# Minibinder design against a Flavobacteriia restriction enzyme domain

The target was a type I restriction enzyme R protein N-terminal domain-containing protein from Flavobacteriia, possibly a single domain of it.

Target sequence: MQKRKWLHPTMSMMDPHSEELWDAFRKKNVKATPEEWVRQDALRRLIIEAGYPKEAISVEKGILVNGMMRRYDIAIYSESELWMLIECKADRIPLDDKVCDQWMRYNTALNAPWGALTNGKEWRVFLSDGKEVDVKFPAFGTFAL

Starting minibinder (63 residues): MLSGLSIRERARRANSPDGPEDPELQAVLRADPRGIARRLMSEKPSPEEFRIYADLVIEAMDR

This is the structural model for those sequences.
Amino acid sequence: MQKRKWLHPTMSMMDPHSEELWDAFRKKNVKATPEEWVRQDALRRLIIEAGYPKEAISVEKGILVNGMMRRYDIAIYSESELWMLIECKADRIPLDDKVCDQWMRYNTALNAPWGALTNGKEWRVFLSDGKEVDVKFPAFGTFAL
Amino acid sequence: MLSGLSIRERARRANSPDGPEDPELQAVLRADPRGIARRLMSEKPSPEEFRIYADLVIEAMDR
């Protein structure tokens, strides 16, 4: 059993010389790109701030949509159904309306009740029809406000 | 149970390079990781502290 694995240093996430980050969902080290920093922070907030079950969260998972396989940054399931999709962008990319609209258009056939985009500074949440809502973390398993 | 004041300090010590092992903190985290997370978040941690606390809690959930 690896010693002190649960104490994996936050310095590796903040260390500019670290080329990797520990991913507790995929159970491996991943390259420390600007987007990956955002994804790893989002994952932590989903567990700690939102209270979502860790086992409900999948990272970079292939999802079958209308007979086609698509890969998503973060997918969250409730009762074995796709519940929320989250797109992570590097911190330098602003989440303006164009960026969010394009992502939502690509994902209109998702059937997930919730979608979100984040760049680590912003967090924007949408219903499946593209309507933005003023809620940071929907209550797990719910379909509407 | 640990006092609310000591959890924050013990978490910082556990993350220190030369910090001692803290089996009592580990036991409390395993017993109620979400409860400990709520207590730590109520103290409004800095971004660095948040990442430390989150890693401790998430690892406790895996055990």

The site included a target helix bearing R44, I47 and I48, the lysines K27 and K54, and a loop running from K5 to T10. All structures were computed, and each verdict reflects a prediction about the interface rather than a measured affinity. Every swap was made in the binder, starting from the current lead.

## Round 1

Of the residues replaced in M1P/R10L/I52V, only I52 in helix 4 had a steady partner, target T10. Predicted affinity was higher, and the variant became the current lead. None of the new residues held a contact, but binder D55 now packed against its salt-bridge partner, target R44. The smaller valine may have let helix 4 settle, though no swap was tested alone.

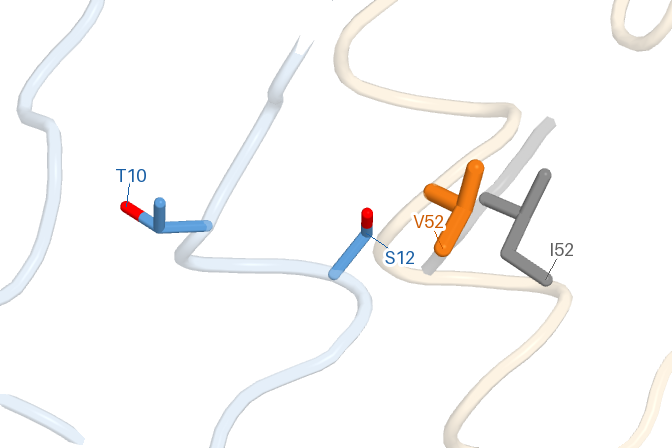
I52V beside target T10 and S12, with the old side chain gray, the new one orange and target residues blue. These views use one predicted model apiece and draw its polar contacts as dashes; the text follows the consensus of the predictions, so the two can differ.

## Round 2

P20M/A54F changed a loop proline resting on target W6 and a helix 4 alanine lying against target R44 and I48. The calculation strongly disfavored the pair and gave no reliable pose. Phenylalanine may have been too bulky for the alanine's space, although losing the proline could also have mattered.

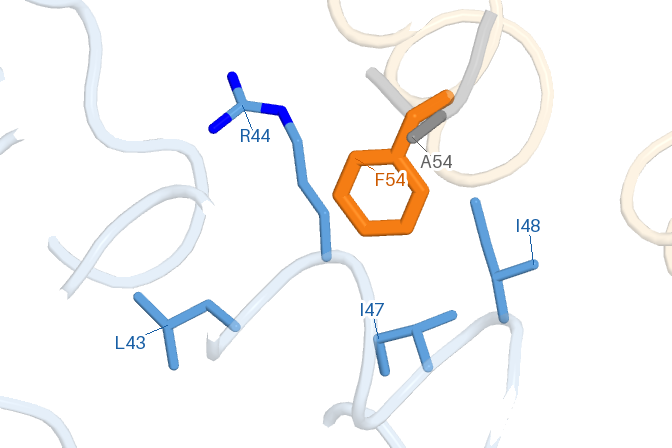
A54F among target L43, R44, I47 and I48.

## Round 3

Before N15L/S16R/E59D, binder N15 grazed target W6, S16 had no steady partner, and E59 lay against W6 and hydrogen-bonded to target W22. Predicted binding was essentially unchanged, so the current lead stayed. In a shifted pose, L15 met target M11, D59 lost both partners, and binder R34 added a hydrogen bond to the target G51 backbone. Gains and losses may have cancelled.

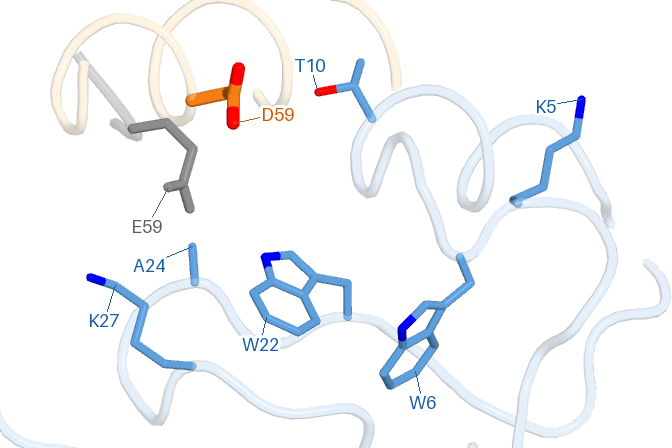
E59D with target W6, W22 and K27 nearby.

## Round 4

E48L/I58F altered helix 4, where E48 brushed target M11 and I58 nestled among target R44, I47 and K54. The variant was predicted to bind far more weakly and could not be placed with confidence. A rigid aromatic ring may have fitted poorly where isoleucine sat, but E48L could share the blame.

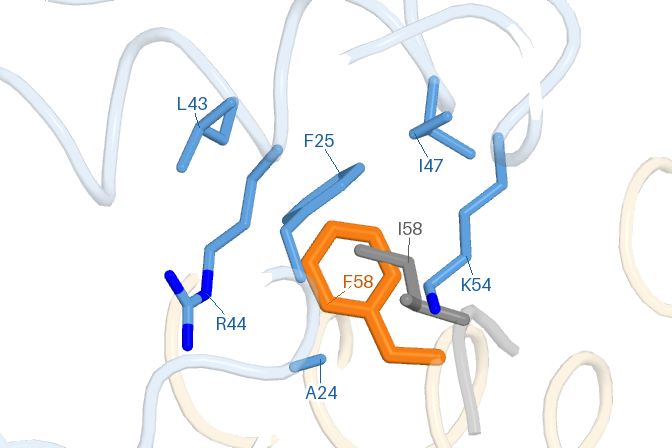
I58F surrounded by target F25, R44, I47 and K54.

## Round 5

P20Y/M41N/I58Q replaced three packing residues: P20 on target W6, helix 3's M41 on target I48 and E49, and I58 on target R44, I47 and K54. Predicted affinity was much lower, and no dependable pose emerged. Polar amides are costly to bury without hydrogen-bond partners, a plausible problem at positions 41 and 58.

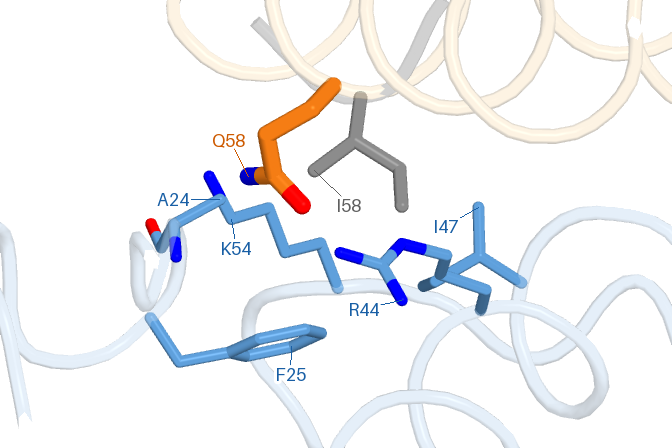
I58Q overlaid on the earlier pose, near target R44, I47 and K54.

## Round 6

G4D/L5A/Q26L changed two positions in helix 1 and one in helix 2, none in steady contact with the target. The calculation favored the set, which was carried forward. The new residues made no steady contacts either, but the pose moved: binder I58 gained a backbone hydrogen bond to target K54, while binder A37, M41 and D55 lost some packing. The contacts offered no clear explanation.

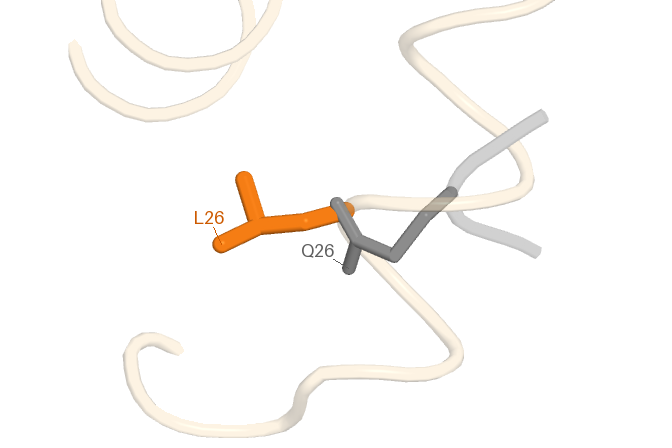
Q26L, with no target residue close enough to draw.

## Round 7

P20V/E21A/E48L removed the proline on target W6, a loop glutamate skimming target L7 and H8, and E48, by then without a steady partner. Predicted binding was much weaker. V20 and A21 only grazed target K3 and L7, respectively, and L48 reached target M14. As the binder shifted, I58 lost its packing with target F25 and its hydrogen bond to K54, suggesting that the loop helped position the wider interface.

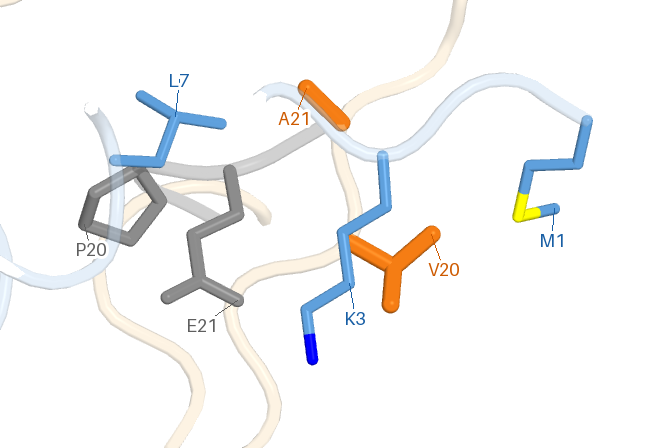
P20V/E21A near target M1, K3 and L7, with the old binder overlaid on the new pose.

## Round 8

R34Y/R51Y/D55L replaced three charged residues. R34 in helix 3 hydrogen-bonded to the backbone of target I47 and Y52, while in helix 4, R51 lay against the like-charged target R44 and D55 formed a salt bridge with it. The swaps were predicted to be severely damaging, leaving no trustworthy pose. Losing the hydrogen bonds and salt bridge probably outweighed any relief of charge repulsion.

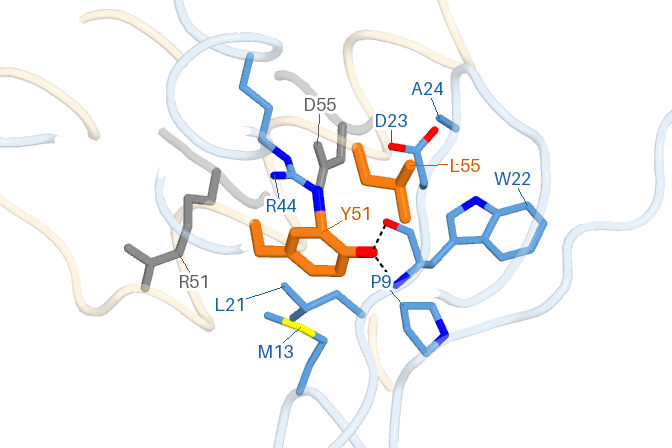
R51Y/D55L with target P9, M13, W22 and R44.

## Round 9

In A5L/N15A/E21D, the two helix 1 positions had no steady partners, and E21 lightly touched target L7 and H8. Predicted affinity was far lower. None of the replacements held a contact, and the pose shifted. Despite some new packing elsewhere, binder P20 left target W6 and R34 lost its hydrogen bond to target I47, which may explain part of the decline.

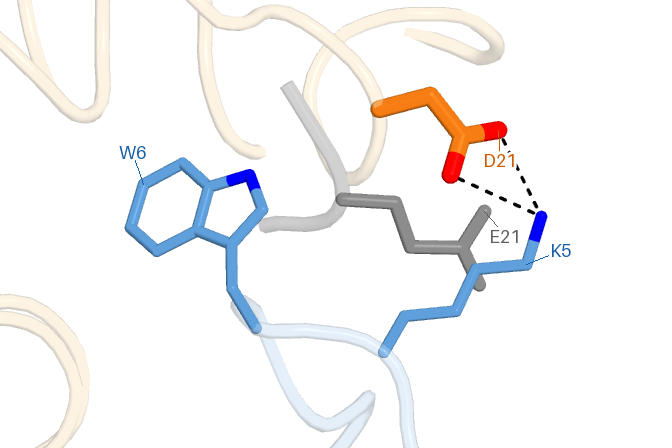
E21D near target K5 and W6, with the old binder superimposed on the new pose.

## Round 10

D55I/I58Q/E59V reworked helix 4. D55 and E59 formed salt bridges with target R44 and K27, respectively, and I58 sat among target A24, F25, R44, I47 and K54. The variant was heavily disfavored by the calculation, with no credible placement. The likely cause was mismatched chemistry: hydrophobic groups facing charges, and an amide in a packing position.

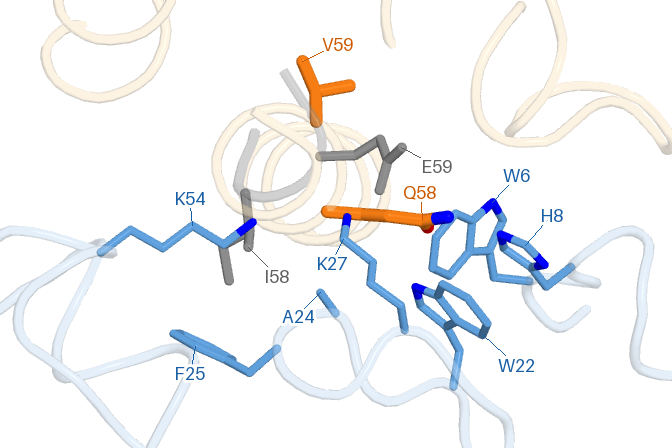
I58Q/E59V overlaid on the earlier pose, near target A24, F25, K27 and K54.

## Round 11

R34Q/A54R changed the arginine bonded to the backbone of target I47 and Y52, and the alanine against target R44 and I48. Much weaker binding was predicted, and the pose was uncertain. Glutamine lacks arginine's reach and charge, while an arginine at 54 may have both crowded and repelled target R44.

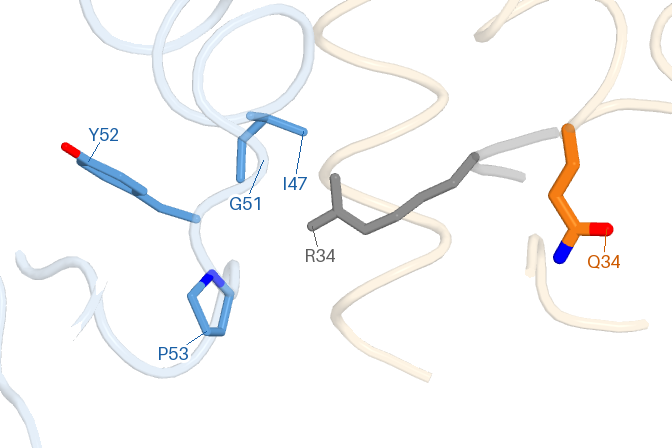
R34Q laid onto the earlier pose, beside target I47, G51, Y52 and P53.

## Round 12

E21D/I36V shortened the glutamate brushing target L7 and H8 and a helix 3 isoleucine with no steady target contact. Predicted affinity was lower. Neither new residue engaged the target. Binder A14, G19 and L29 gained contacts with target W6, but I58 lost target F25 and its hydrogen bond to K54. Aspartate may have been too short to reach the target loop.

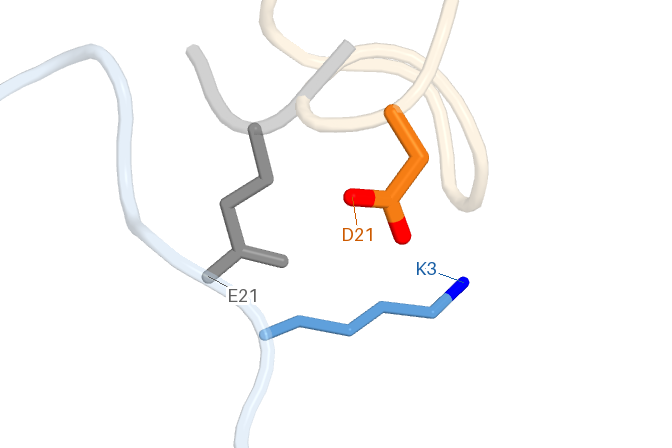
E21D near target K3, with the old binder laid onto the new pose.

## Round 13

P20W/R34F put aromatics in place of the proline on target W6 and the arginine bonded to target I47 and Y52. The pair was predicted to be highly damaging. W20 merely grazed target P9, and F34 kept the packing against target G51 but made no hydrogen bonds. Packing alone seemed a poor substitute at 34, though P20W may have contributed.

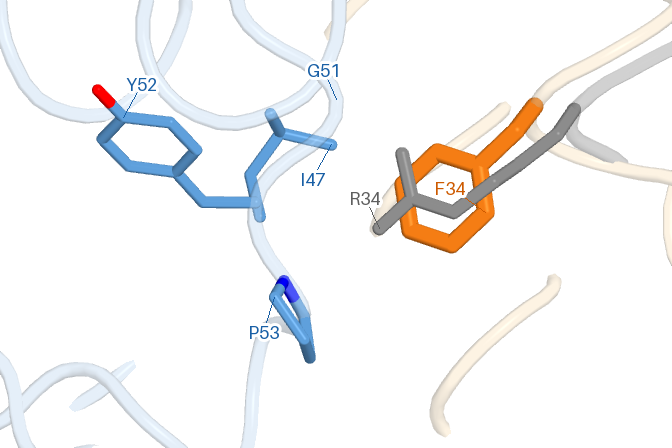
R34F facing target I47, G51, Y52 and P53.

## Round 14

N15A/I36V trimmed residues in helices 1 and 3, neither with a steady target partner. The variant was predicted to bind more tightly and became the current lead. A15 lightly touched target K5, P9 and T10, while V36 stayed out of contact. The pose shifted, and binder A14, S16 and G19 gained backbone hydrogen bonds to target K5, at the cost of P20's packing on W6 and I58's hydrogen bond to K54.

Alanine may have let the two loops approach. Both swaps had appeared in disfavored variants, each time with E21D, which cast suspicion on that aspartate.

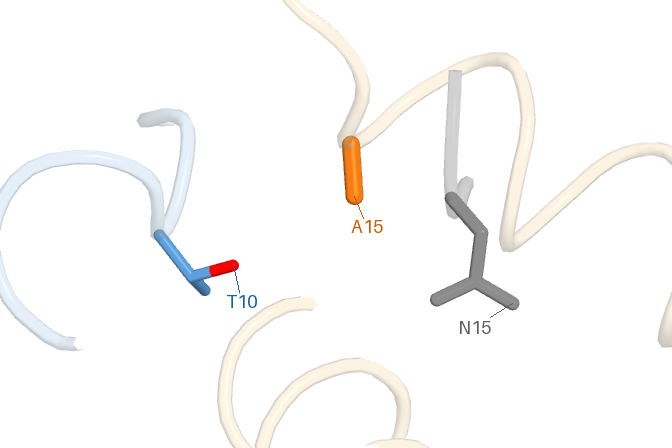
N15A beside target T10, with the old binder overlaid on the new pose.

## Round 15

R51I/I58V/E59R changed helix 4, where R51 lay against target R44, I58 against R44, I47 and K54, and E59 against L7 and H8. Predicted binding was far weaker, without a reliable pose. Valine may have underfilled the space at 58, and arginine at 59 may have been repelled by nearby target lysines.

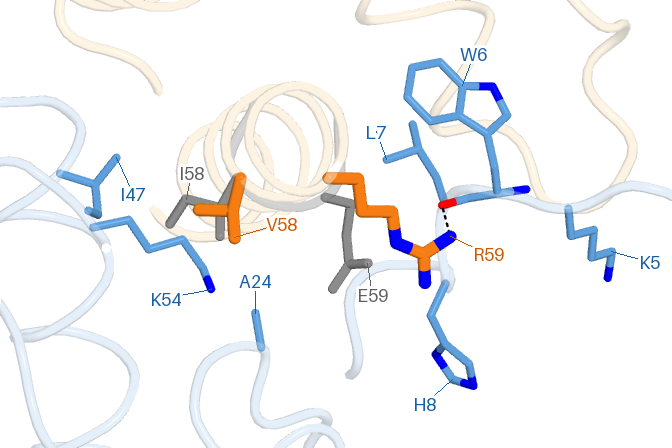
I58V/E59R with target K5, L7, H8, I47 and K54.

## Round 16

A5L/R30E replaced A5, which had no steady partner, and helix 2's R30, which skimmed target W6. The calculation strongly disfavored it. L5 made no steady contact, and E30 packed against W6 and formed a salt bridge with target R4. However, the backbone hydrogen bonds to target K5 disappeared, perhaps outweighing the new bridge. A5L, also present in round 9, remained a suspect.

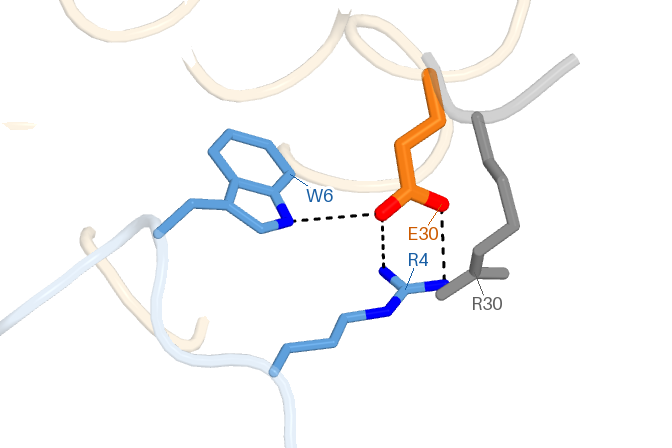
R30E next to target R4 and W6.

## The final design and what the target wants

The best design came from round 14 and carried M1P/G4D/L5A/R10L/N15A/Q26L/I36V/I52V. Its predicted binding was far stronger than the starting design's, with a confidently modelled interface.

Final sequence: PLSDASIRELARRAASPDGPEDPELLAVLRADPRGVARRLMSEKPSPEEFRVYADLVIEAMDR

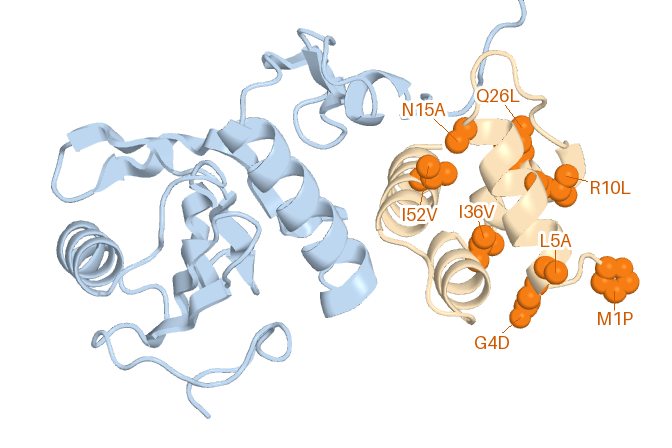
The final complex, with the target pale blue, the binder pale orange and side chains that differ from the start as orange spheres.

The predicted gains came from swaps at the edge of the interface or away from it. Swaps always came in groups, so preferences at single positions are inferences.

The predictions favored a hydrophobic binder face of M41, F50, A54, V57, I58 and M61 over the target helix around I47 and I48, with a small residue at 54 and isoleucine at 58. Around it, they favored arginine at 34 to hydrogen-bond to the target backbone, and acids at 55, for target R44, and 62, for target K27 and K54. Positions 50, 57, 61 and 62 were never varied, so their roles rested on modelled contacts alone.

At the target's K5 to T10 loop, the favored binder had alanine at 15, proline at 20 and glutamate at 21, with backbone hydrogen bonds to target K5 and with L26 against target W6 and L7. The predictions argued against bulk at 54, replacing I58 or P20, removing the polar contacts of R34 or D55, shortening E21, and restoring leucine at 5.